Designing a nanobody against a thioredoxin-like protein

The target is a thioredoxin-like fold domain-containing protein from unclassified Candidatus Peregrinibacteria, possibly a single domain of it.

Target sequence: MTTFEVISADCPLCRTTLKTLRSAIEKRGCGCKVVEHRCQGDECCEPAKSHDVKAVPTVIRDGKTVHVGKLTQQEAEALLPSR

Starting nanobody: QVQLVESGGGLVQAGGSLRLSCAASGRTDDIYNMGWFRQAPGKEREIVGAIWTYSGRTYYADSVRGRVTISRDYAQNTVYLQMNSLKPEDTAVYYCAASDFYLLRSGLDSRLFKYWGQGTQVTVSS

This is the structural model for those sequences.
């Protein structure tokens, strides 16, 4: 089972990234999980510190950073595991 | 592509004020942070402050806290650095920079700013 963690904050891209990733998961039909870790303001939260995240949104798959910043639908689909 | 042009540098006496401007042009919709950096002779480039372009939130380095203000003119895509109570140690080349990342405070590092102006000299005399 693939788990995505999304490091986010109060930023315009963070909601869009979650929607885009969830849309790609639904389209693929994988049993992937998505967990959001929302930092407060522009300060690093504990999950951002543990993954050395300096920019949001950051997408982490199974403990490894796989994307930083704006995420397109095509990029989100590419992050999913093979069927 | 984003181009940044600084202006407003010059010579000023200690205790004086200067206002630096940074005009941004090009594909500015994807710029989420702008900032001011400075570099004095023999020193590393350091952040002066930054602005999150969509929220207007600002950050200021401890060395300038209380003496500078960053503001933005959205209609002209221009960011300003108002500097007051200038000291000789504020003498440096000041750079405007922009990032297409939405940075956390820990990410206000020159390496995460993709676009840079050519710099403007500020000299503060005794």
């Amino acid at each position: 089972m693939t788990t995505f963690e999304v490091i986010s904050a109060d930023c315009p891209l963070c909601r869009t990234t979650l929607k885009t990733l969830r849309s790609a998961i639904e389209k693929r039909g994988c049993g992937c999980k998505v967990v959001e870790h929302r930092c407060q303001g522009d300060e690093c939260c504990e999950p951002a510190k543990s993954h050395d995240v300096k920019a949001v949104p950051t997408v982490i798959r199974d403990g490894k950073t796989v994307h930083v910043g704006k995420l397109t639908q095509q990029e989100a689909e590419a992050l999913l595991p093979s069927r | 592509q984003v181009q940044l042009v600084e202006s407003g540098g010059g010579l000023v006496q200690a205790g004086g004020s200067l206002r630096l401007s940074c005009a941004a042009s090009g594909r500015t919709d994807d710029i989420y942070n702008m900032g001011w950096f400075r570099q004095a002779p023999g020193k590393e480039r350091e952040i002066v402050g930054a602005i999150w372009t969509y929220s207007g939130r600002t950050y200021y380095a401890d060395s300038v806290r209380g003496r500078v203000t960053i503001s933005r003119d959205y209609a002209q895509n221009t960011v300003y650095l108002q500097m007051n109570s200038l000291k000789p140690e504020d003498t440096a080349v000041y750079y405007c920079a922009a990032s297409d990342f939405y940075l956390l405070r820990s990410g206000l590092d020159s390496r995460l700013f993709k676009y840079w102006g050519q710099g403007t000299q500020v000299t503060v005399s005794s």

The site consists mostly of loops. There the target offers acidic Asp42 and Glu43, basic Lys54 and Lys70, and nonpolar surface around Cys11, Pro12, Leu13, Cys44, Ala55, Val56 and Val68. Numbering runs sequentially along each chain rather than by an antibody scheme. All structures and effects here come from a structure prediction model, not from measurement, and real binding may differ.

Each variant makes substitutions in the incumbent, the best nanobody so far.

1. Phe101 in CDR3 lies against target Ala55, Val68 and Gly69, while Asn33 in CDR1 has no lasting contact. What do N33T and F101L do?

Result: The pair is predicted to boost binding and becomes the incumbent. Leu101 keeps only the Ala55 contact and Thr33 makes none, so the contacts do not explain the gain.

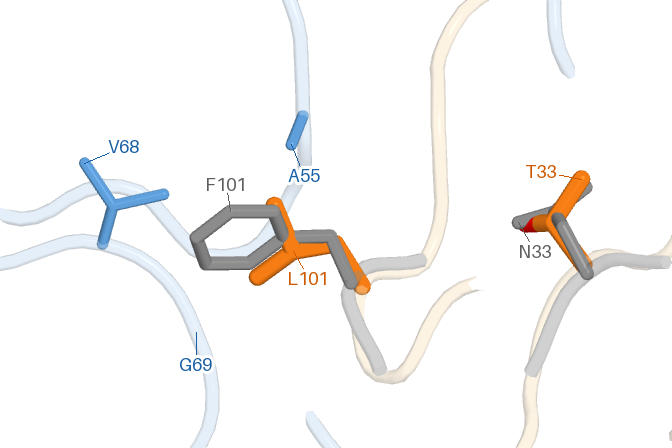
F101L and N33T, with old side chains gray, new ones orange, and target Ala55, Val68 and Gly69 blue. In every panel, a dashed line is a polar contact in that particular model; the discussion ignores those that don't recur across predictions.

2. In CDR3, Leu101 meets target Ala55, and Ser106 grazes target Cys44, Val53 and Lys54. Arg105 forms salt bridges with target Asp42 and Glu43, plus a backbone hydrogen bond with Asp42. How do L101G, R105G and S106G fare?

Result: They are expected to reduce affinity sharply. No reliable binding arrangement emerges, perhaps because the glycines both remove contacts and loosen the loop.

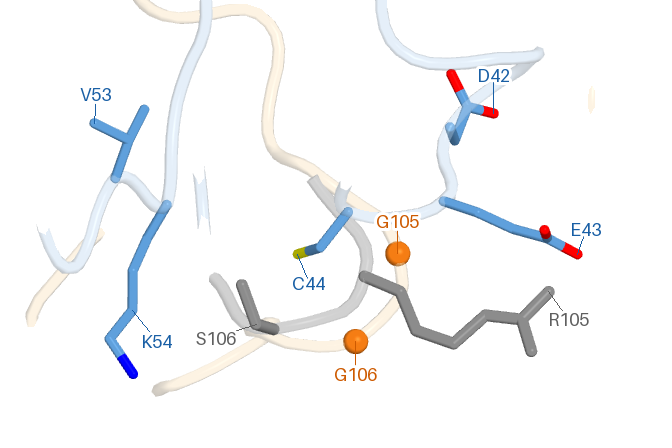
R105G and S106G beside target Asp42, Glu43 and Lys54.

3. Arg57 in CDR2 makes a salt bridge with target Asp42, and Gly107 in CDR3 brushes target Lys54. What follows from R57N with G107W?

Result: This variant is predicted to be very harmful. Trp107 rests on Lys54, but Asn57 loses hold of the target, suggesting that the added packing cannot replace the charge pair.

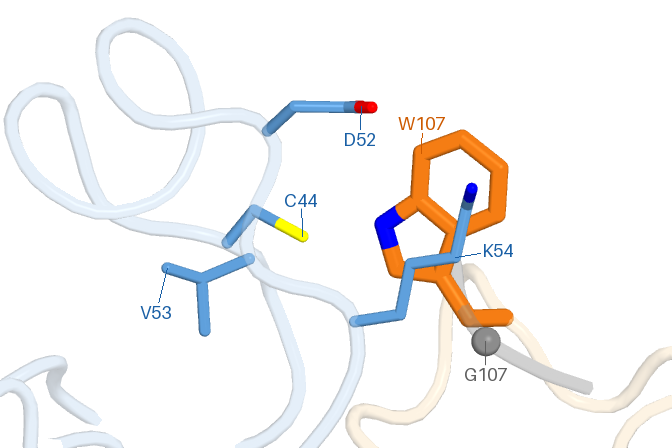
G107W near target Val53 and Lys54.

4. Leu104 in CDR3 nestles among target Asp42, Cys44, Val53, Lys54 and Val56, its backbone hydrogen-bonded to that of Lys54. Asp30 in CDR1 skims target Lys70, and Tyr54 in CDR2 covers target Pro12. What about D30Y, Y54F and L104G?

Result: Binding is predicted to diminish greatly, and the nanobody's placement becomes uncertain. Losing the leucine's packing is a plausible cause, though not an isolated one.

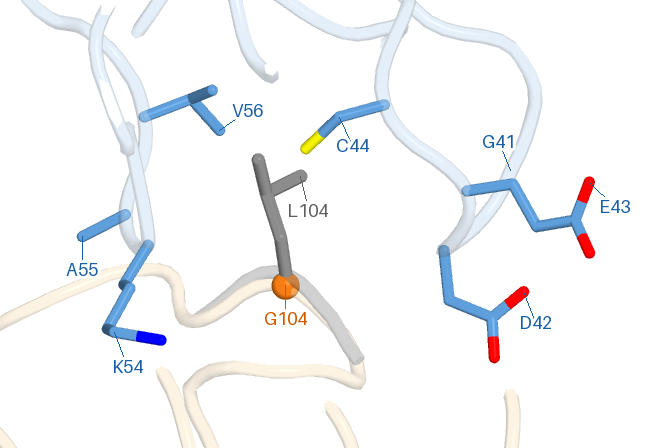
L104G amid target Asp42, Cys44, Lys54 and Val56.

5. Trp52 in CDR2 leans on target Asp42, while Leu104 and Gly107 both adjoin target Lys54. How does the nanobody take W52K, L104E and G107L?

Result: A large reduction in affinity is expected, with no dependable complex. Among other possibilities, glutamate may sit poorly against nonpolar surface next to acidic Asp42.

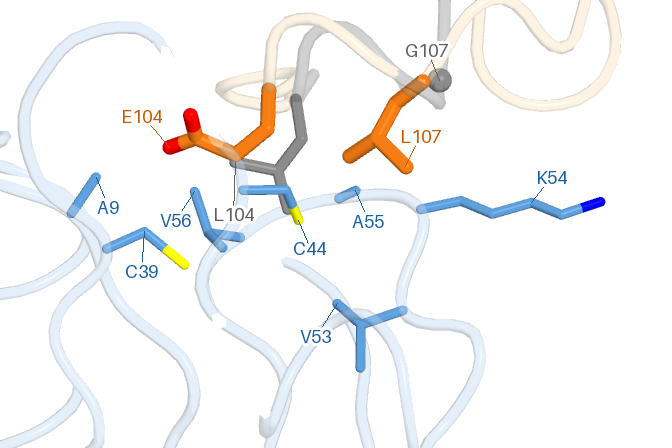
L104E and G107L with target Cys44, Lys54 and Val56.

6. Leu101 rests on target Ala55. What does L101D do alone?

Result: It is predicted to diminish binding. Asp101 only skims target Ala55 and Gly69, probably because a short, charged side chain is ill suited to this nonpolar patch.

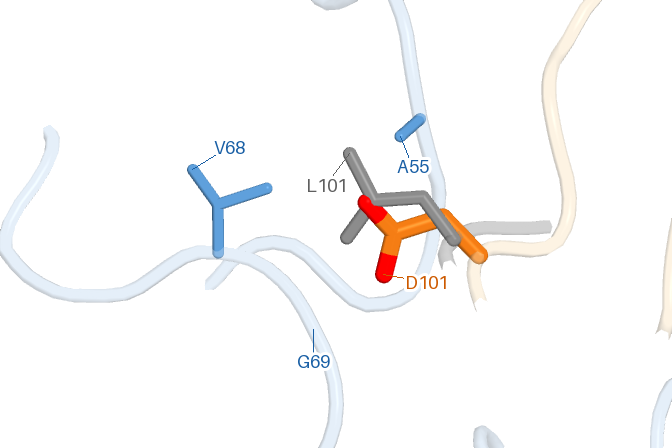
L101D facing target Ala55, Val68 and Gly69.

7. Tyr102 in CDR3 contacts target Cys11 and Val56, sharing a backbone hydrogen bond with the latter. Does Y102H matter?

Result: The substitution is predicted to be harmless but no better, so the incumbent stays. His102 keeps those contacts and hydrogen-bonds to target Asp42, while Leu104 leaves target Cys44. Gain and loss may cancel.

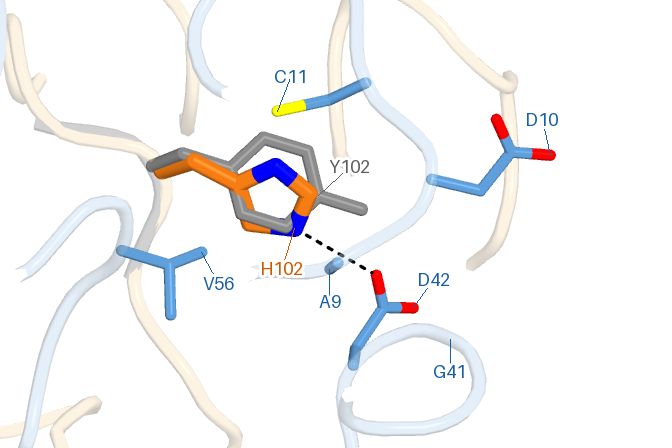
Y102H near target Cys11, Asp42 and Val56.

8. Arg57 pairs with target Asp42, Leu101 touches target Ala55, and Leu104 reaches target Cys44 and Val56. What comes of R57E, L101D and L104G?

Result: Together they are predicted to be severely harmful, leaving no trustworthy bound structure. Repulsion between Glu57 and target Asp42 may compound the loss of both leucines.

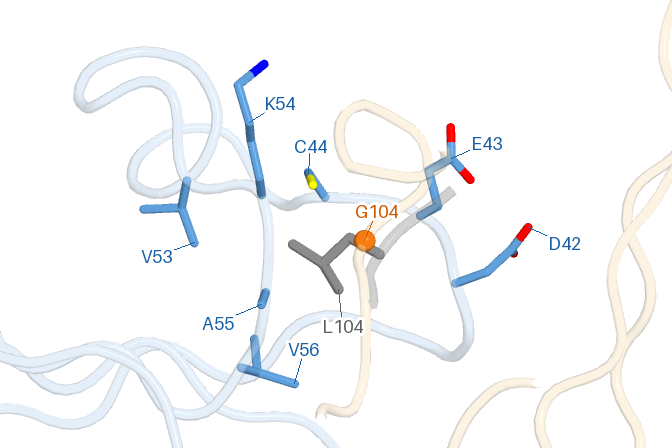
L104G with target Cys44, Val53 and Val56.

9. Asp30 grazes target Lys70, Leu101 meets target Ala55, and Arg105 bridges target Asp42 and Glu43. How do D30Y, L101K and R105K compare?

Result: They are expected to reduce affinity. Tyr30 has no stable contact, and Lys101 adds target Val68. Lys105 keeps the backbone bond but neither salt bridge, hinting that positive charge alone cannot replace arginine's reach and shape.

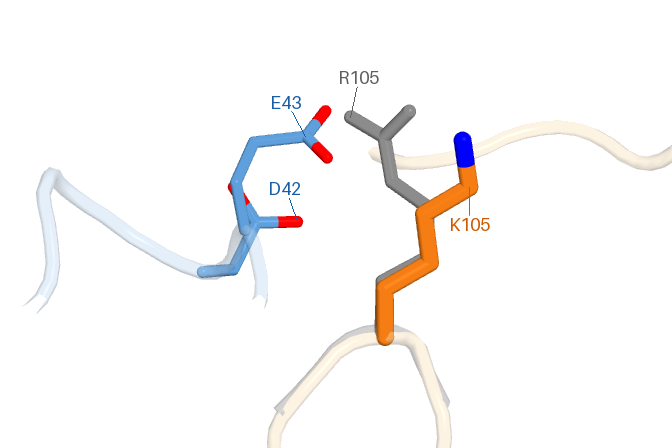
R105K opposite target Asp42 and Glu43.

10. Leu104 combines broad packing with a backbone hydrogen bond to target Lys54. What is the effect of L104P?

Result: It is predicted to diminish binding steeply. Pro104 touches only target Cys44 and Lys54, and both the backbone bond and Arg57's salt bridge vanish, despite new contacts from Tyr102 and Leu103. Proline's rigid ring and missing amide hydrogen probably disturb the loop's fit.

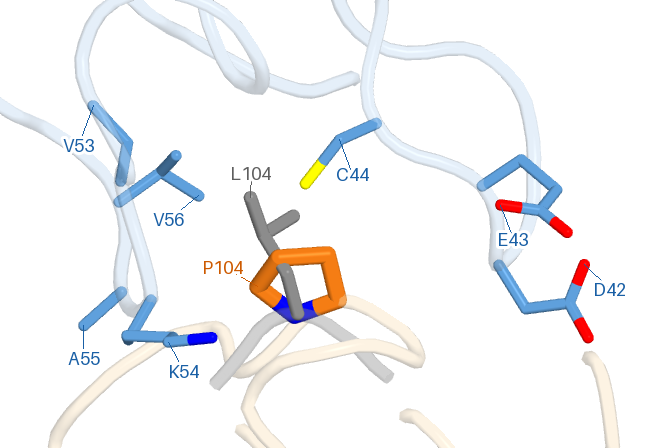
L104P beside target Cys44, Lys54 and Val56.

11. Leu101 packs against target Ala55. What happens with L101P?

Result: Affinity is expected to be much reduced. Pro101 still meets Ala55, now joined by binder Leu103, so the contacts offer no explanation. Backbone strain is one possibility.

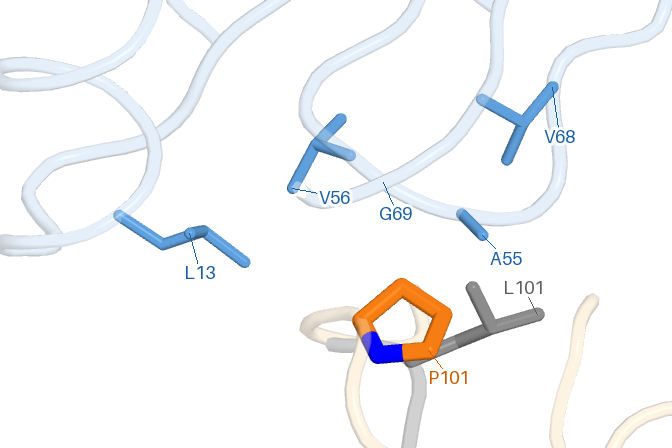
L101P near target Ala55 and Val68.

12. Leu103 in CDR3 makes only glancing contact with target Lys54 and Ala55. Does L103V change anything?

Result: It is predicted to be helpful and is carried forward. Val103 remains peripheral, but Leu101 gains target Val68, and Tyr102 packs against target Gly41 and hydrogen-bonds to its backbone. The smaller, beta-branched valine may seat its neighbours better.

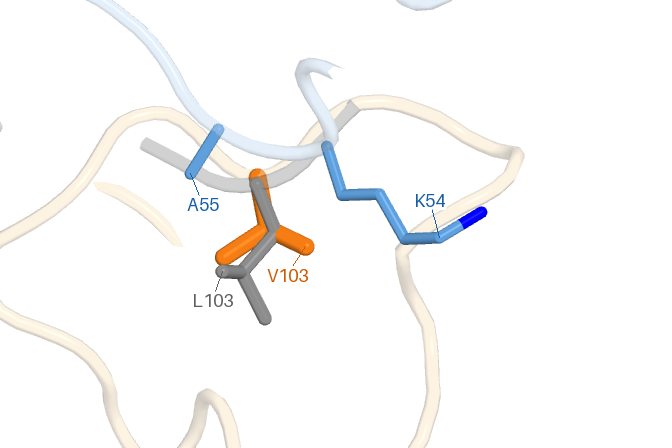
L103V alongside target Lys54 and Ala55.

13. Tyr54 covers target Pro12, Asp100 in CDR3 brushes target Leu13, and Tyr102 bonds to target Gly41. What do Y54F, D100L and Y102F bring?

Result: Predicted binding is essentially unchanged, and the incumbent stands. Phe54 and Leu100 match the old contacts. Phe102 loses the Gly41 bond but picks up packing with target Asp42, which Leu104 gives up. The rings may matter more than their hydroxyls.

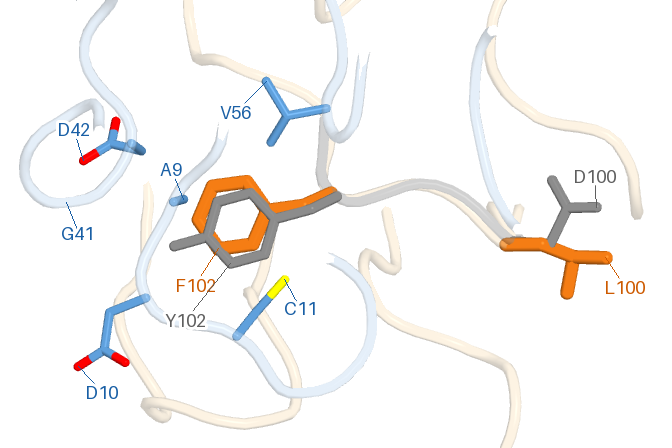
Y102F and D100L with target Cys11, Gly41 and Val56.

14. Within CDR3, Tyr102 touches target Ala9, Cys11, Gly41 and Val56, Ser106 skims target Cys44, Val53 and Lys54, and Asp109 has no regular partner. What of Y102H, S106P and D109T?

Result: This variant is expected to enhance affinity and becomes the incumbent. Pro106 settles against Cys44 and Lys54, His102 keeps the hydrogen bonds, Thr109 stays free, and Arg105 releases target Glu43. Proline may add packing and steady the loop, but its share is not isolated.

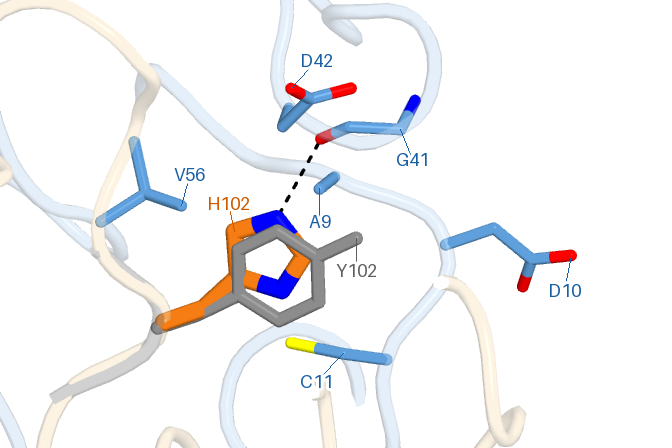
Y102H among target Ala9, Cys11, Gly41 and Val56.

15. Tyr32 in CDR1 meets target Leu13, Leu101 spans target Ala55 and Val68, and Leu104 contacts target Cys39, Asp42, Cys44, Lys54 and Val56. How do Y32L, L101F and L104M perform?

Result: They are predicted to be strongly harmful. Leu32 keeps Leu13 and Phe101 adds target Gly69, but Met104 misses Asp42 and Val56. That poorer fit may contribute, as may binder Arg111 approaching the like-charged target Lys54.

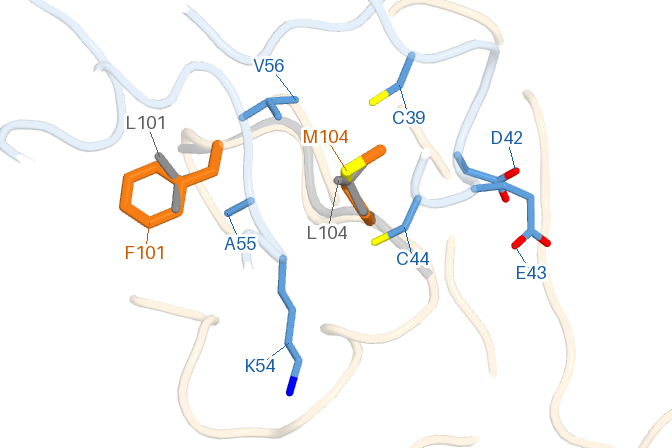
L104M and L101F near target Cys44, Ala55 and Val56.

16. His102 hydrogen-bonds to target Gly41 and Val56, Asp30 grazes target Lys70, and Val103 brushes target Asp42, Lys54 and Ala55. Where do D30S, H102R and V103L lead?

Result: Binding is predicted to diminish markedly. Arg102 preserves histidine's contacts, Ser30 has none and Leu103 stays marginal, while Leu104 loses target Cys39 and Asp42. The larger side chains may shift CDR3.

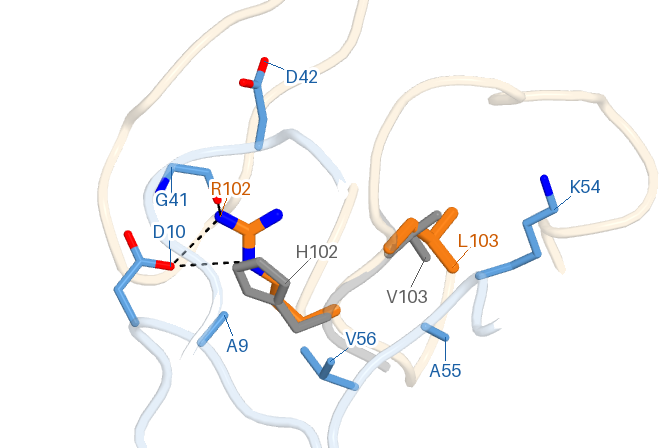
H102R and V103L beside target Gly41, Ala55 and Val56.

17. Arg57 lies against target Gly41 and pairs with target Asp42. What does R57K do?

Result: It is predicted to be harmless, without a gain, and is not kept. Lys57 loses Gly41 but retains the salt bridge, suggesting that charge is the main requirement here.

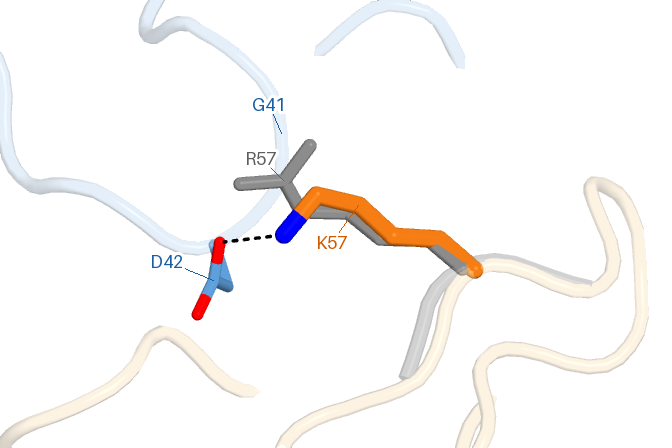
R57K next to target Gly41 and Asp42.

18. Tyr32 rests on target Leu13, which Asp100 grazes, and Leu101 spans target Ala55 and Val68. How do Y32W, D100M and L101V turn out?

Result: Reduced affinity is expected. Trp32 adds target Pro12 and Met100 remains marginal, but Val101 falls short of Val68. Arg57 and Leu104 also shed contacts, so the lost packing may outweigh the gain.

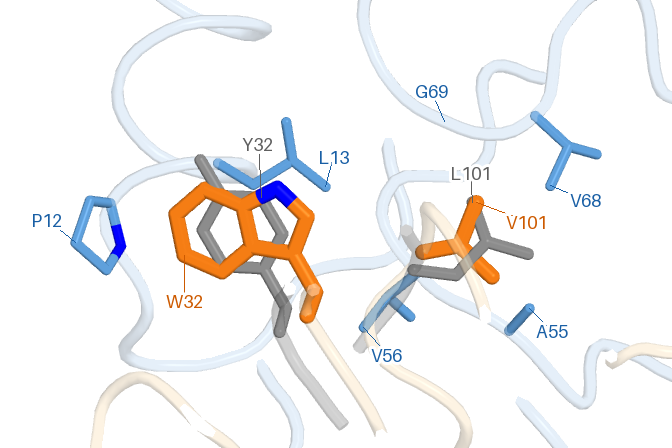
L101V and Y32W with target Pro12, Leu13, Ala55 and Val68.

19. Leu101 touches target Ala55 and Val68, and Arg105 holds target Asp42 through side chain and backbone. What follows from L101N and R105G?

Result: The pair is predicted to be very harmful. Asn101 keeps only Ala55. Gly105 makes backbone bonds with target Asp42 and Cys44, but the salt bridge disappears and Pro106 slips off Cys44. Backbone bonding apparently cannot offset these losses.

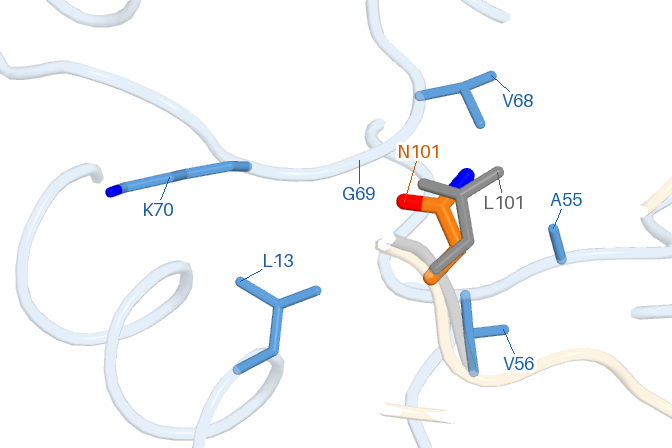
L101N facing target Ala55 and Val68.

The best design overall is variant 14, which carries N33T, F101L, Y102H, L103V, S106P and D109T. Its interface is modelled with confidence, and it is expected to have greatly enhanced affinity over the start.

Final nanobody: QVQLVESGGGLVQAGGSLRLSCAASGRTDDIYTMGWFRQAPGKEREIVGAIWTYSGRTYYADSVRGRVTISRDYAQNTVYLQMNSLKPEDTAVYYCAASDLHVLRPGLTSRLFKYWGQGTQVTVSS

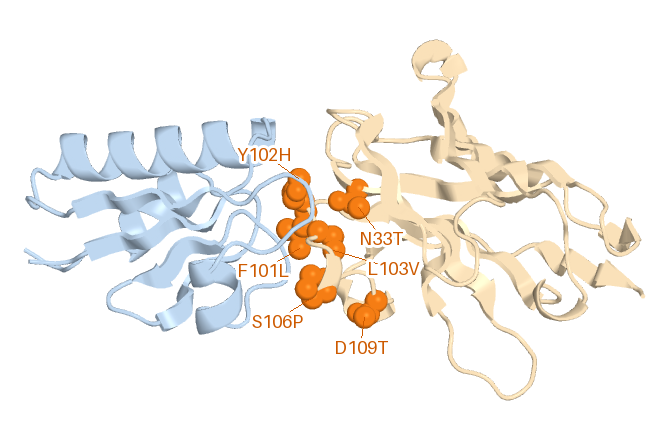
The final complex, with the target pale blue, the nanobody pale orange and side chains that differ from the start as orange spheres.

Against this target, the predictions favor a CDR3 whose backbone hydrogen-bonds to target Val56, Lys54 and Asp42 from positions 102, 104 and 105. They prefer leucine at 101 and 104 for nonpolar packing, an aromatic ring at 102 and arginine at 105. Val103 beats leucine, and Pro106 belongs to a favorable combination. In CDR2, either arginine or lysine at 57 pairs with target Asp42, while binder Tyr32, Trp52, Tyr54 and Leu112 supply further packing.

The predictions disfavor proline at 101 or 104 and aspartate at 101. On the less direct evidence of combined substitutions, they also argue against other replacements for Leu104 or Arg105, and against removing the positive charge at 57.